Reshaping a nanobody against head decoration protein

The target is a head decoration protein from Pseudomonadota, possibly just one domain of it. The modelled binding site spans its N-terminal stretch, short strand segments and several neighboring loops.

Target sequence: MPNVITESRRTAEFLISEANGHRSREEVTVTGGAYTPGTVLGRVTTSGKHTIHDPTAEDGSETAVAVLHAVVDASDGDRRATIIARDAEVNGLALSWFDGATDPQKAAGVADLAAVGIIVR

The binder is a 126-residue nanobody, starting from: DVQLVESGGGLVQAGGSLRVSCAASGRTDSIHTMGWFRQAPGKEREFVAAILLGYDITYYADSVKGRFTISRDSAKNTVYLQMNSLKPEDTAVYYCAAGKSNGIRRERWGEQINYWGQGTQVTVSS

The predicted pose of the binder on its target:
């Protein structure tokens, strides 16, 4: 049996539907690490930069606002990246959450995403 | 669950090279990150290098950047750390680490580790 440690996620693999003309997408600055497609993101209030949604944070990223469209390597400095910011449906099984996020925390994040027009199915 | 076994440690002269390996077994399909920490006597365990599997995105501590290279063998569940231009300060027990998180938080990957190996000794003589 081949033991495959990890297969990469494809760009937008999580995305079920989005608004025409790329209205669902934004270009933003991502900070704070290397992240994969489907990562749920928050926005740091003071900088406006996006990073992994951390439900325990106190910097604004504790509110989910977007889902990362493609892999980004912001581990060695900030990077421009595409996010799904609105008017989209996403596959909940393909989302990546904060390490150790509880089911209530994920549910709160799902509600946050719904508030910006991103429906988790 | 997941077991990590390091090998390839040993004694090497300063300026030399050494490659350590980490073999993962068990339920490895849930592992998204792998890498290395090290612990010198009397010091805290410190981050060395990490790789985001599937994308082969790598991240290094400043102290080893340019000298160490992390890589993986896609045909085997094995991650390598090639250590070049070794210094006595690199002397430590090197621990393989693995995480389930689908990403690497900058300077916080240690908080994402789910599995640790037993460690392999690397000794760099002057």
């Amino acid at each position: 049996m081949p033991n495959v440690i990890t297969e990469s996620r494809r760009t937008a693999e999580f995305l079920i539907s989005e608004a025409n003309g790329h209205r669902s997408r934004e270009e933003v600055t991502v900070t704070g690490g290397a992240y994969t497609p489907g990562t749920v993101l928050g926005r740091v209030t003071t900088s406006g930069k996006h990073t992994i949604h951390d439900p325990t944070a106190e910097d604004g990223s504790e509110t989910a606002v977007a889902v990362l469209h493609a892999v980004v390597d912001a581990s060695d400095g900030d990077r421009r990246a595409t996010i799904i910011a609105r008017d989209a449906e996403v596959n909940g099984l393909a989302l990546s959450w904060f390490d150790g996020a509880t089911d209530p925390q994920k549910a709160a994040g799902v509600a946050d995403l719904a508030a910006v027009g991103i429906i988790v199915r | 669950d997941v077991q990590l076994v390091e090998s390839g440690g040993g004694l090497v002269q300063a300026g030399g090279s050494l490659r350590v390996s980490c073999a993962a077994s068990g339920r490895t399909d849930s592992i998204h990150t792998m890498g290395w920490f090290r612990q010198a006597p009397g010091k805290e365990r410190e981050f060395v290098a990490a790789i985001l599997l599937g994308y082969d995105i790598t991240y290094y501590a400043d102290s080893v950047k340019g000298r160490f290279t992390i890589s993986r063998d896609s045909a085997k569940n094995t991650v390598y750390l090639q250590m070049n231009s070794l210094k006595p300060e690199d002397t430590a027990v090197y621990y393989c680490a693995a995480g389930k998180s689908n990403g690497i938080r900058r300077e916080r990957w240690g908080e994402q580790i789910n599995y640790w190996g037993q460690g392999t000794q690397v000794t760099v003589s002057s």

All structures and binding changes here are computer predictions, not measurements. Residues are numbered sequentially along each chain, not by an antibody scheme. Each design mutates the parent sequence, meaning the best so far, within the binder's recognition loops, CDR1 to CDR3.

Is there a binding penalty for arginine in place of Ser101 and tryptophan in place of Gly103? Result: yes, a large predicted one. In the parent's CDR3, Ser101 hydrogen-bonds to target Asp99, while Gly103 grazes target Ala34 and Tyr35. The variant has no reliable docked arrangement. Both mutations add bulk, but neither can be blamed alone.

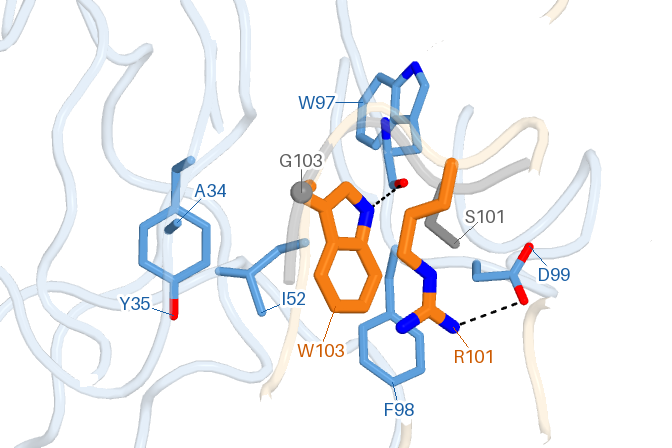
Trp103 and Arg101 near target Tyr35, Phe98 and Asp99, with old side chains gray, new ones orange and target residues blue. The close-ups each come from a single predicted structure, whose polar contacts are dashed; some don't hold up in repeat predictions, and the text doesn't count them.

Are glutamate in place of Leu53 and phenylalanine in place of Ile104 affinity-enhancing, affinity-reducing or neutral? Result: strongly affinity-reducing in the prediction. Binder Leu53 rests against target Ile5, and binder Ile104 makes a backbone-to-backbone hydrogen bond with target Ala34. The variant's placement is uncertain, though a charge plausibly suits that greasy Ile5 contact poorly.

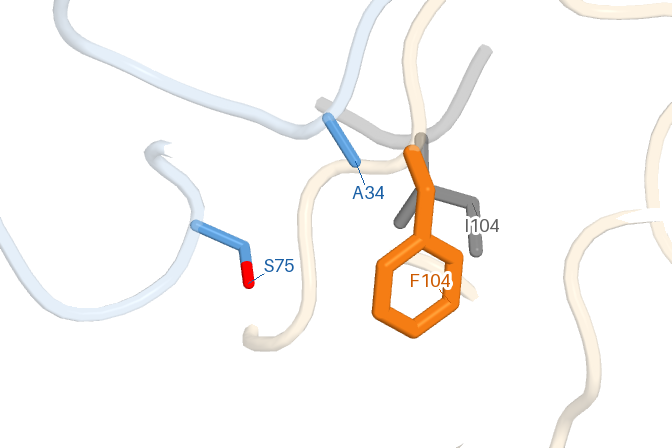
Phenylalanine in place of Ile104, beside target Ala34 and Ser75.

What happens with arginine in place of both Tyr55 and Ser101? Result: predicted binding falls sharply. Tyr55, in CDR2, lies against target Ser8, Arg9, Thr36, Pro37 and Val71 and hydrogen-bonds to the Arg9 backbone. No convincing complex emerges, perhaps because a flexible, charged chain cannot replace that broad ring.

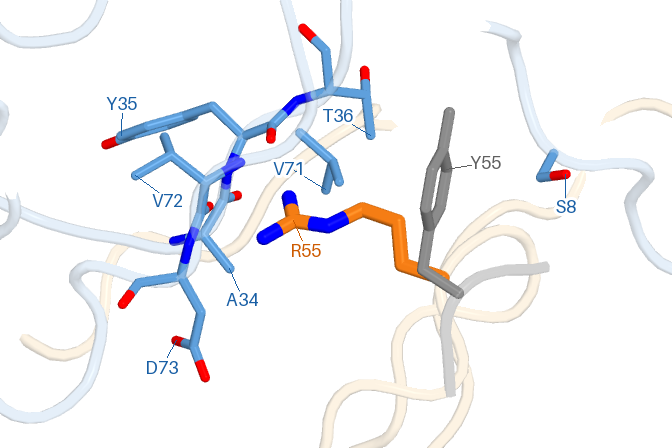
Arginine in place of Tyr55, overlaid on the parent's pose near target Ser8, Thr36 and Val71.

Is it deleterious to put valine in place of Leu52 and serine in place of Thr58? Result: yes, severely so in the model. In CDR2, Leu52 leans on target Thr36, and Thr58 only brushes target Ser75. Trimming them may loosen the fit, but the variant docks too uncertainly to tell.

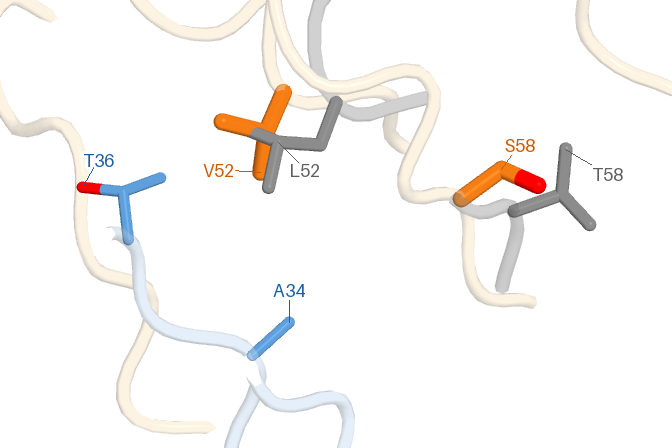
Valine and serine in place of Leu52 and Thr58, with target Ala34 and Thr36.

How does a design with leucine in place of Ile57 and asparagine in place of Ser101 compare with the parent sequence? Result: it is predicted to underperform badly. Binder Ile57 sits against target Asp73, and binder Ser101 bonds to target Asp99. These contacts do not explain why such mild mutations leave no dependable binding mode.

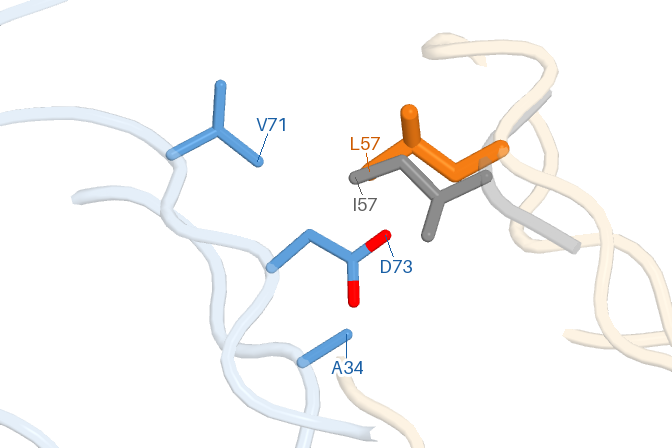
Leucine in place of Ile57, near target Ala34, Val71 and Asp73.

Is there any penalty for arginine in place of Tyr55 and leucine in place of Ile104? Result: yes, a heavy computed penalty. The binder again gives up the ring that spans target Ser8 to Val71, and again cannot be placed reliably. That casts suspicion on losing Tyr55, although each design carries a second mutation.

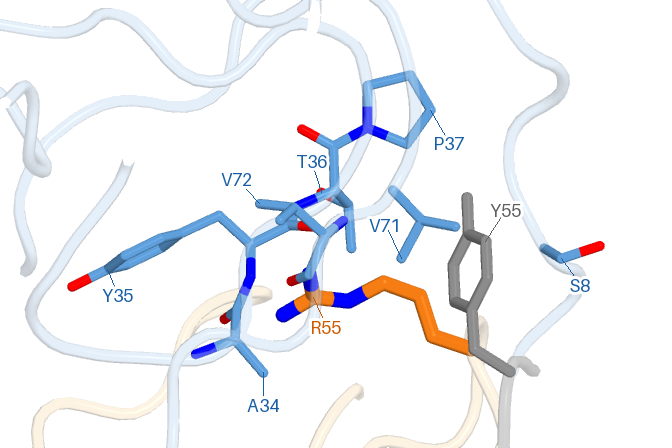
Arginine in place of Tyr55, superimposed on the parent's pose by target Thr36, Pro37 and Val71.

Do leucine in place of Ile31 and valine in place of Ile104 enhance affinity, reduce it or leave it alone? Result: they greatly reduce predicted affinity. Ile31, in CDR1, contacts target Ile5 and bonds through its backbone to target Thr6, while binder Ile104 pairs with target Ala34. Both backbone bonds could in principle survive, so the loss of a credible complex is unexplained.

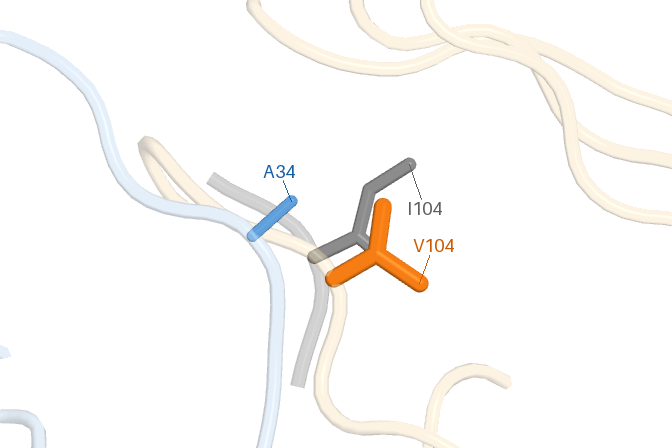
Valine in place of Ile104, next to target Ala34.

What happens to binding with histidine in place of Lys100 and alanine in place of Ser101? Result: predicted binding increases. Binder Lys100 has no steady target contact, whereas His100 just reaches target Asp99. Ala101 nestles against that aspartate instead of hydrogen-bonding to it, and binder Gln112 loses its bond to it too. A compact side chain at 101 may matter more than those bonds, though the mutations share the credit. Both enter the parent sequence.

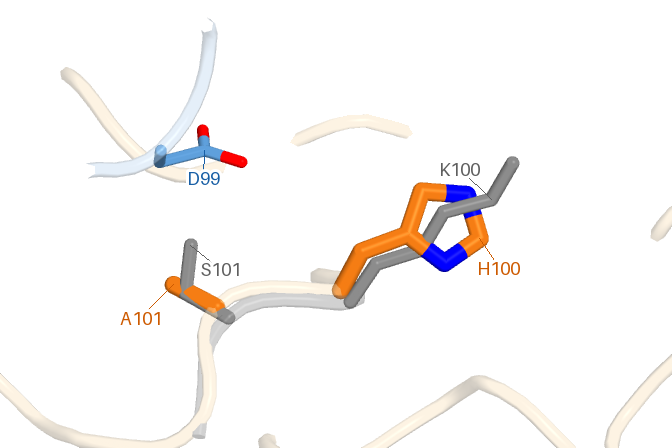
Histidine and alanine in place of Lys100 and Ser101, beside target Asp99.

Are glutamine in place of Tyr55 and valine in place of Ile104 deleterious? Result: yes, the computed loss is large. Glutamine could still donate a hydrogen bond, but it lacks the flat surface that tyrosine offers target Pro37 and Val71. With no trustworthy docking, the mutation beside target Ala34 remains a suspect too.

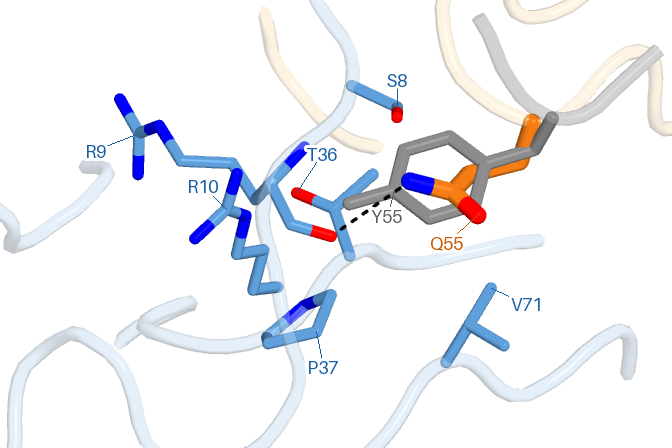
Glutamine in place of Tyr55, among target Ser8, Arg9, Pro37 and Val71.

How do arginine in place of Ile31 and glycine in place of His32 measure up against the parent sequence? Result: they are expected to fall far short. In this parent, Ile31 only skims target Thr6, while His32 presses against it. Removing the ring and adding a charge may unsettle CDR1, and the variant finds no clear position on the target.

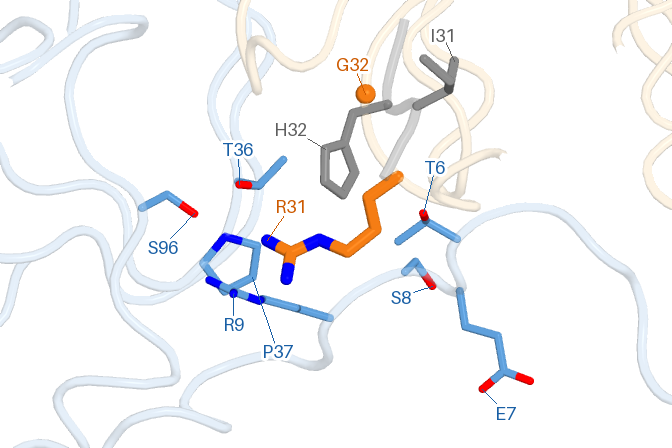
Arginine and glycine in place of Ile31 and His32, laid onto the parent's pose near target Thr6, Glu7 and Ser8.

Is there a cost to asparagine in place of His32 and proline in place of Arg106? Result: yes, a steep predicted cost. Binder Arg106 lies against target Gly32 and Ser75 and pairs with the Gly32 backbone. Proline restricts the backbone and lacks an amide hydrogen, so it could spoil that pairing. The contact with target Thr6 is also at risk, and no reliable complex separates the effects.

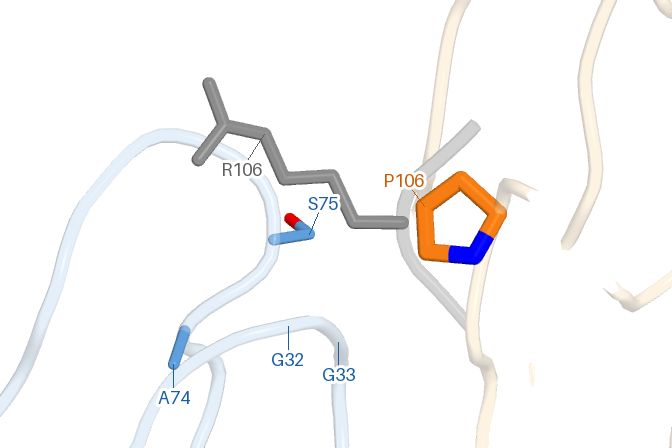
Proline in place of Arg106, near target Gly32, Gly33 and Ser75.

How should leucine in place of Gly54 with asparagine in place of Ile104 be classified? Result: as strongly affinity-reducing, by prediction. Binder Gly54 lightly touches target Thr6 and Ser8, so leucine might crowd them, while asparagine might disturb the backbone pairing with target Ala34. The variant's docking is too doubtful to confirm either idea.

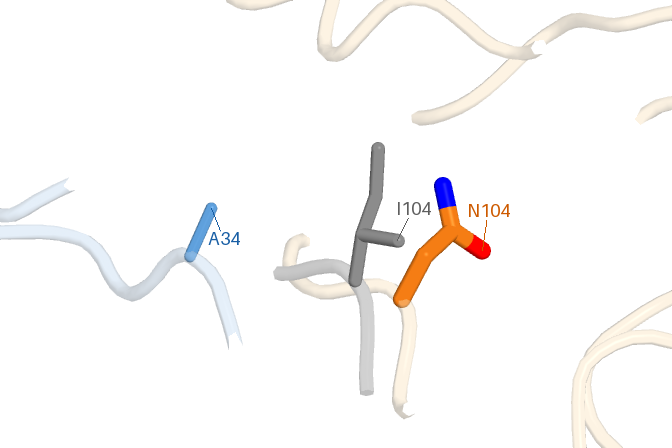
Asparagine in place of Ile104, overlaid on the parent's pose beside target Ala34.

What follows from glutamine in place of Asp29 and tyrosine in place of Arg106? Result: modelled binding decreases. The backbone bond from binder Asp29 to target Thr6 fades to a glancing contact. Tyr106 keeps the contacts with target Gly32 and Ser75 and adds Gly33, and binder Arg105 reaches target Ile52. However, binder Tyr59 and Lys65 let go of target Asp76, and binder Asn102 loses its bond to target Ser96. The losses apparently outweigh the gains.

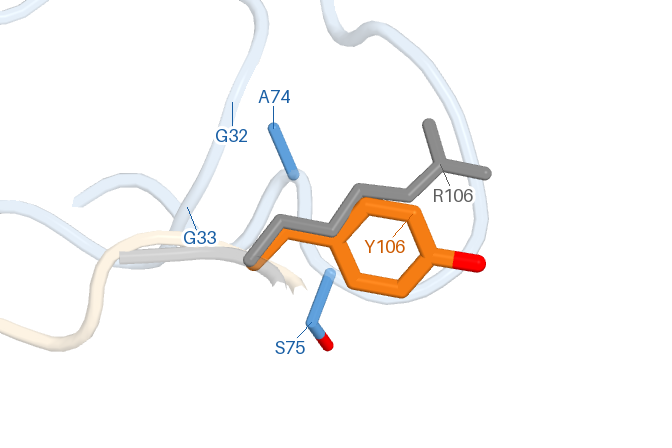
Tyrosine in place of Arg106, with target Gly32, Gly33 and Ser75.

Do isoleucine in place of Leu52 and tryptophan in place of Tyr55 harm binding? Result: yes, greatly, according to the model. Both original residues touch target Thr36, and the variant has no convincing fit. Altered branching or a larger ring may be awkward there, so preserving hydrophobic and aromatic character seems insufficient.

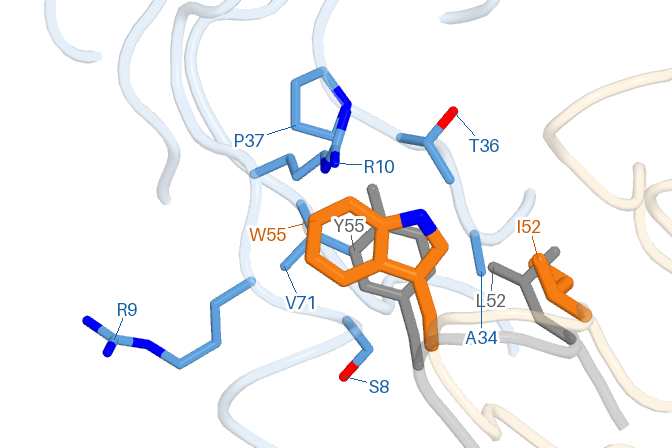
Isoleucine and tryptophan in place of Leu52 and Tyr55, near target Arg9, Thr36 and Pro37.

How does the binder fare with tyrosine in place of Thr28 and serine in place of His32? Result: it is predicted to underperform the parent sequence. Position 28 trades a hydrogen bond to the target's Val4 backbone for contact with Asn3. The smaller Ser32 scarcely reaches target Thr6, and binder Tyr59 leaves target Asp76. A looser hold on the target's N-terminal stretch is a plausible cause.

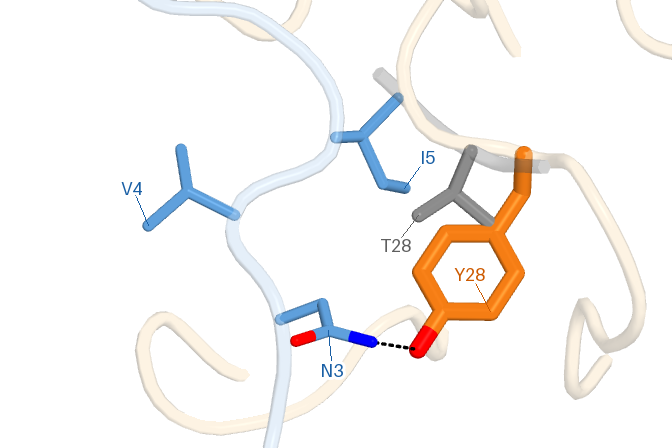
Tyrosine in place of Thr28, alongside target Asn3, Val4 and Ile5.

Is there any penalty for valine in place of Ile31 and tyrosine in place of Gly103? Result: none; the prediction is a bonus. Where glycine hardly meets target Ala34, Tyr103 settles against target Tyr35, Ile52 and Phe98 and hydrogen-bonds to the Asp99 backbone. A ring with a polar tip seems well matched to this hydrophobic patch. Val31 also restores the backbone bond to target Thr6, so the credit is shared. Binder Ile57 and Arg105 gain contacts with target Ala34 and Ile52 respectively, while binder Tyr59 loses target Asp76. Both mutations are kept.

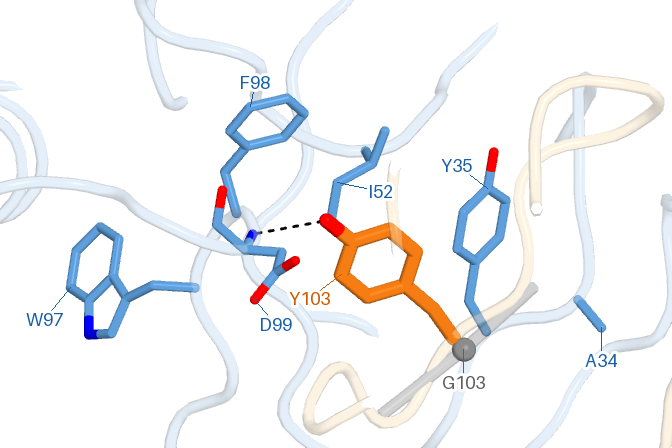
Tyrosine in place of Gly103, among target Tyr35, Ile52, Phe98 and Asp99.

The best design overall carries Val31, His100, Ala101 and Tyr103. It is predicted to be far better than the start, with a confidently modelled interface.

Final sequence: DVQLVESGGGLVQAGGSLRVSCAASGRTDSVHTMGWFRQAPGKEREFVAAILLGYDITYYADSVKGRFTISRDSAKNTVYLQMNSLKPEDTAVYYCAAGHANYIRRERWGEQINYWGQGTQVTVSS

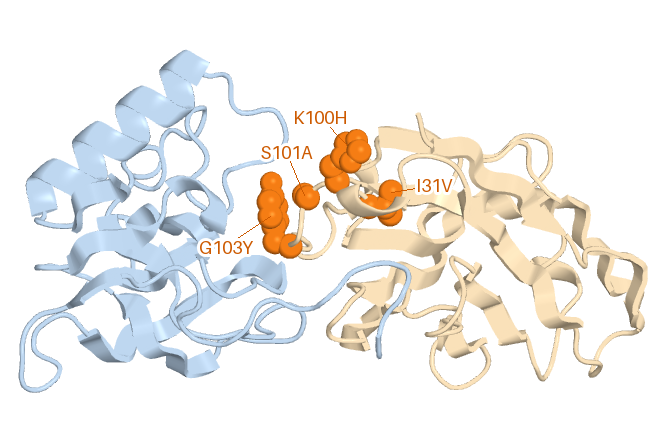
The final complex, with the target pale blue, the binder pale orange and side chains that differ from the start as orange spheres.

What does this target want from a binder? The predictions favor two tyrosines: Tyr55 against target Ser8, Arg9, Thr36, Pro37 and Val71, and Tyr103 against target Tyr35, Ile52 and Phe98. In CDR3 they favor a small alanine at 101, paired with His100, beside target Asp99. Binder Asn102, Ile104 and Arg106 supply backbone hydrogen bonds to target Thr36, Ala34 and Gly32, and binder Arg105 forms a salt bridge with target Asp54. Binder Val31, His32 and Leu53 hold the target's Ile5 and Thr6 through a backbone bond, a ring and a hydrophobic side chain.

The predictions disfavor designs that replace binder Tyr55, Ile104 or Leu52, shrink His32, or put arginine or asparagine at 101 or proline at 106. Because every design changes two residues, these preferences are inferred from pairs and do not settle the effect of any single mutation.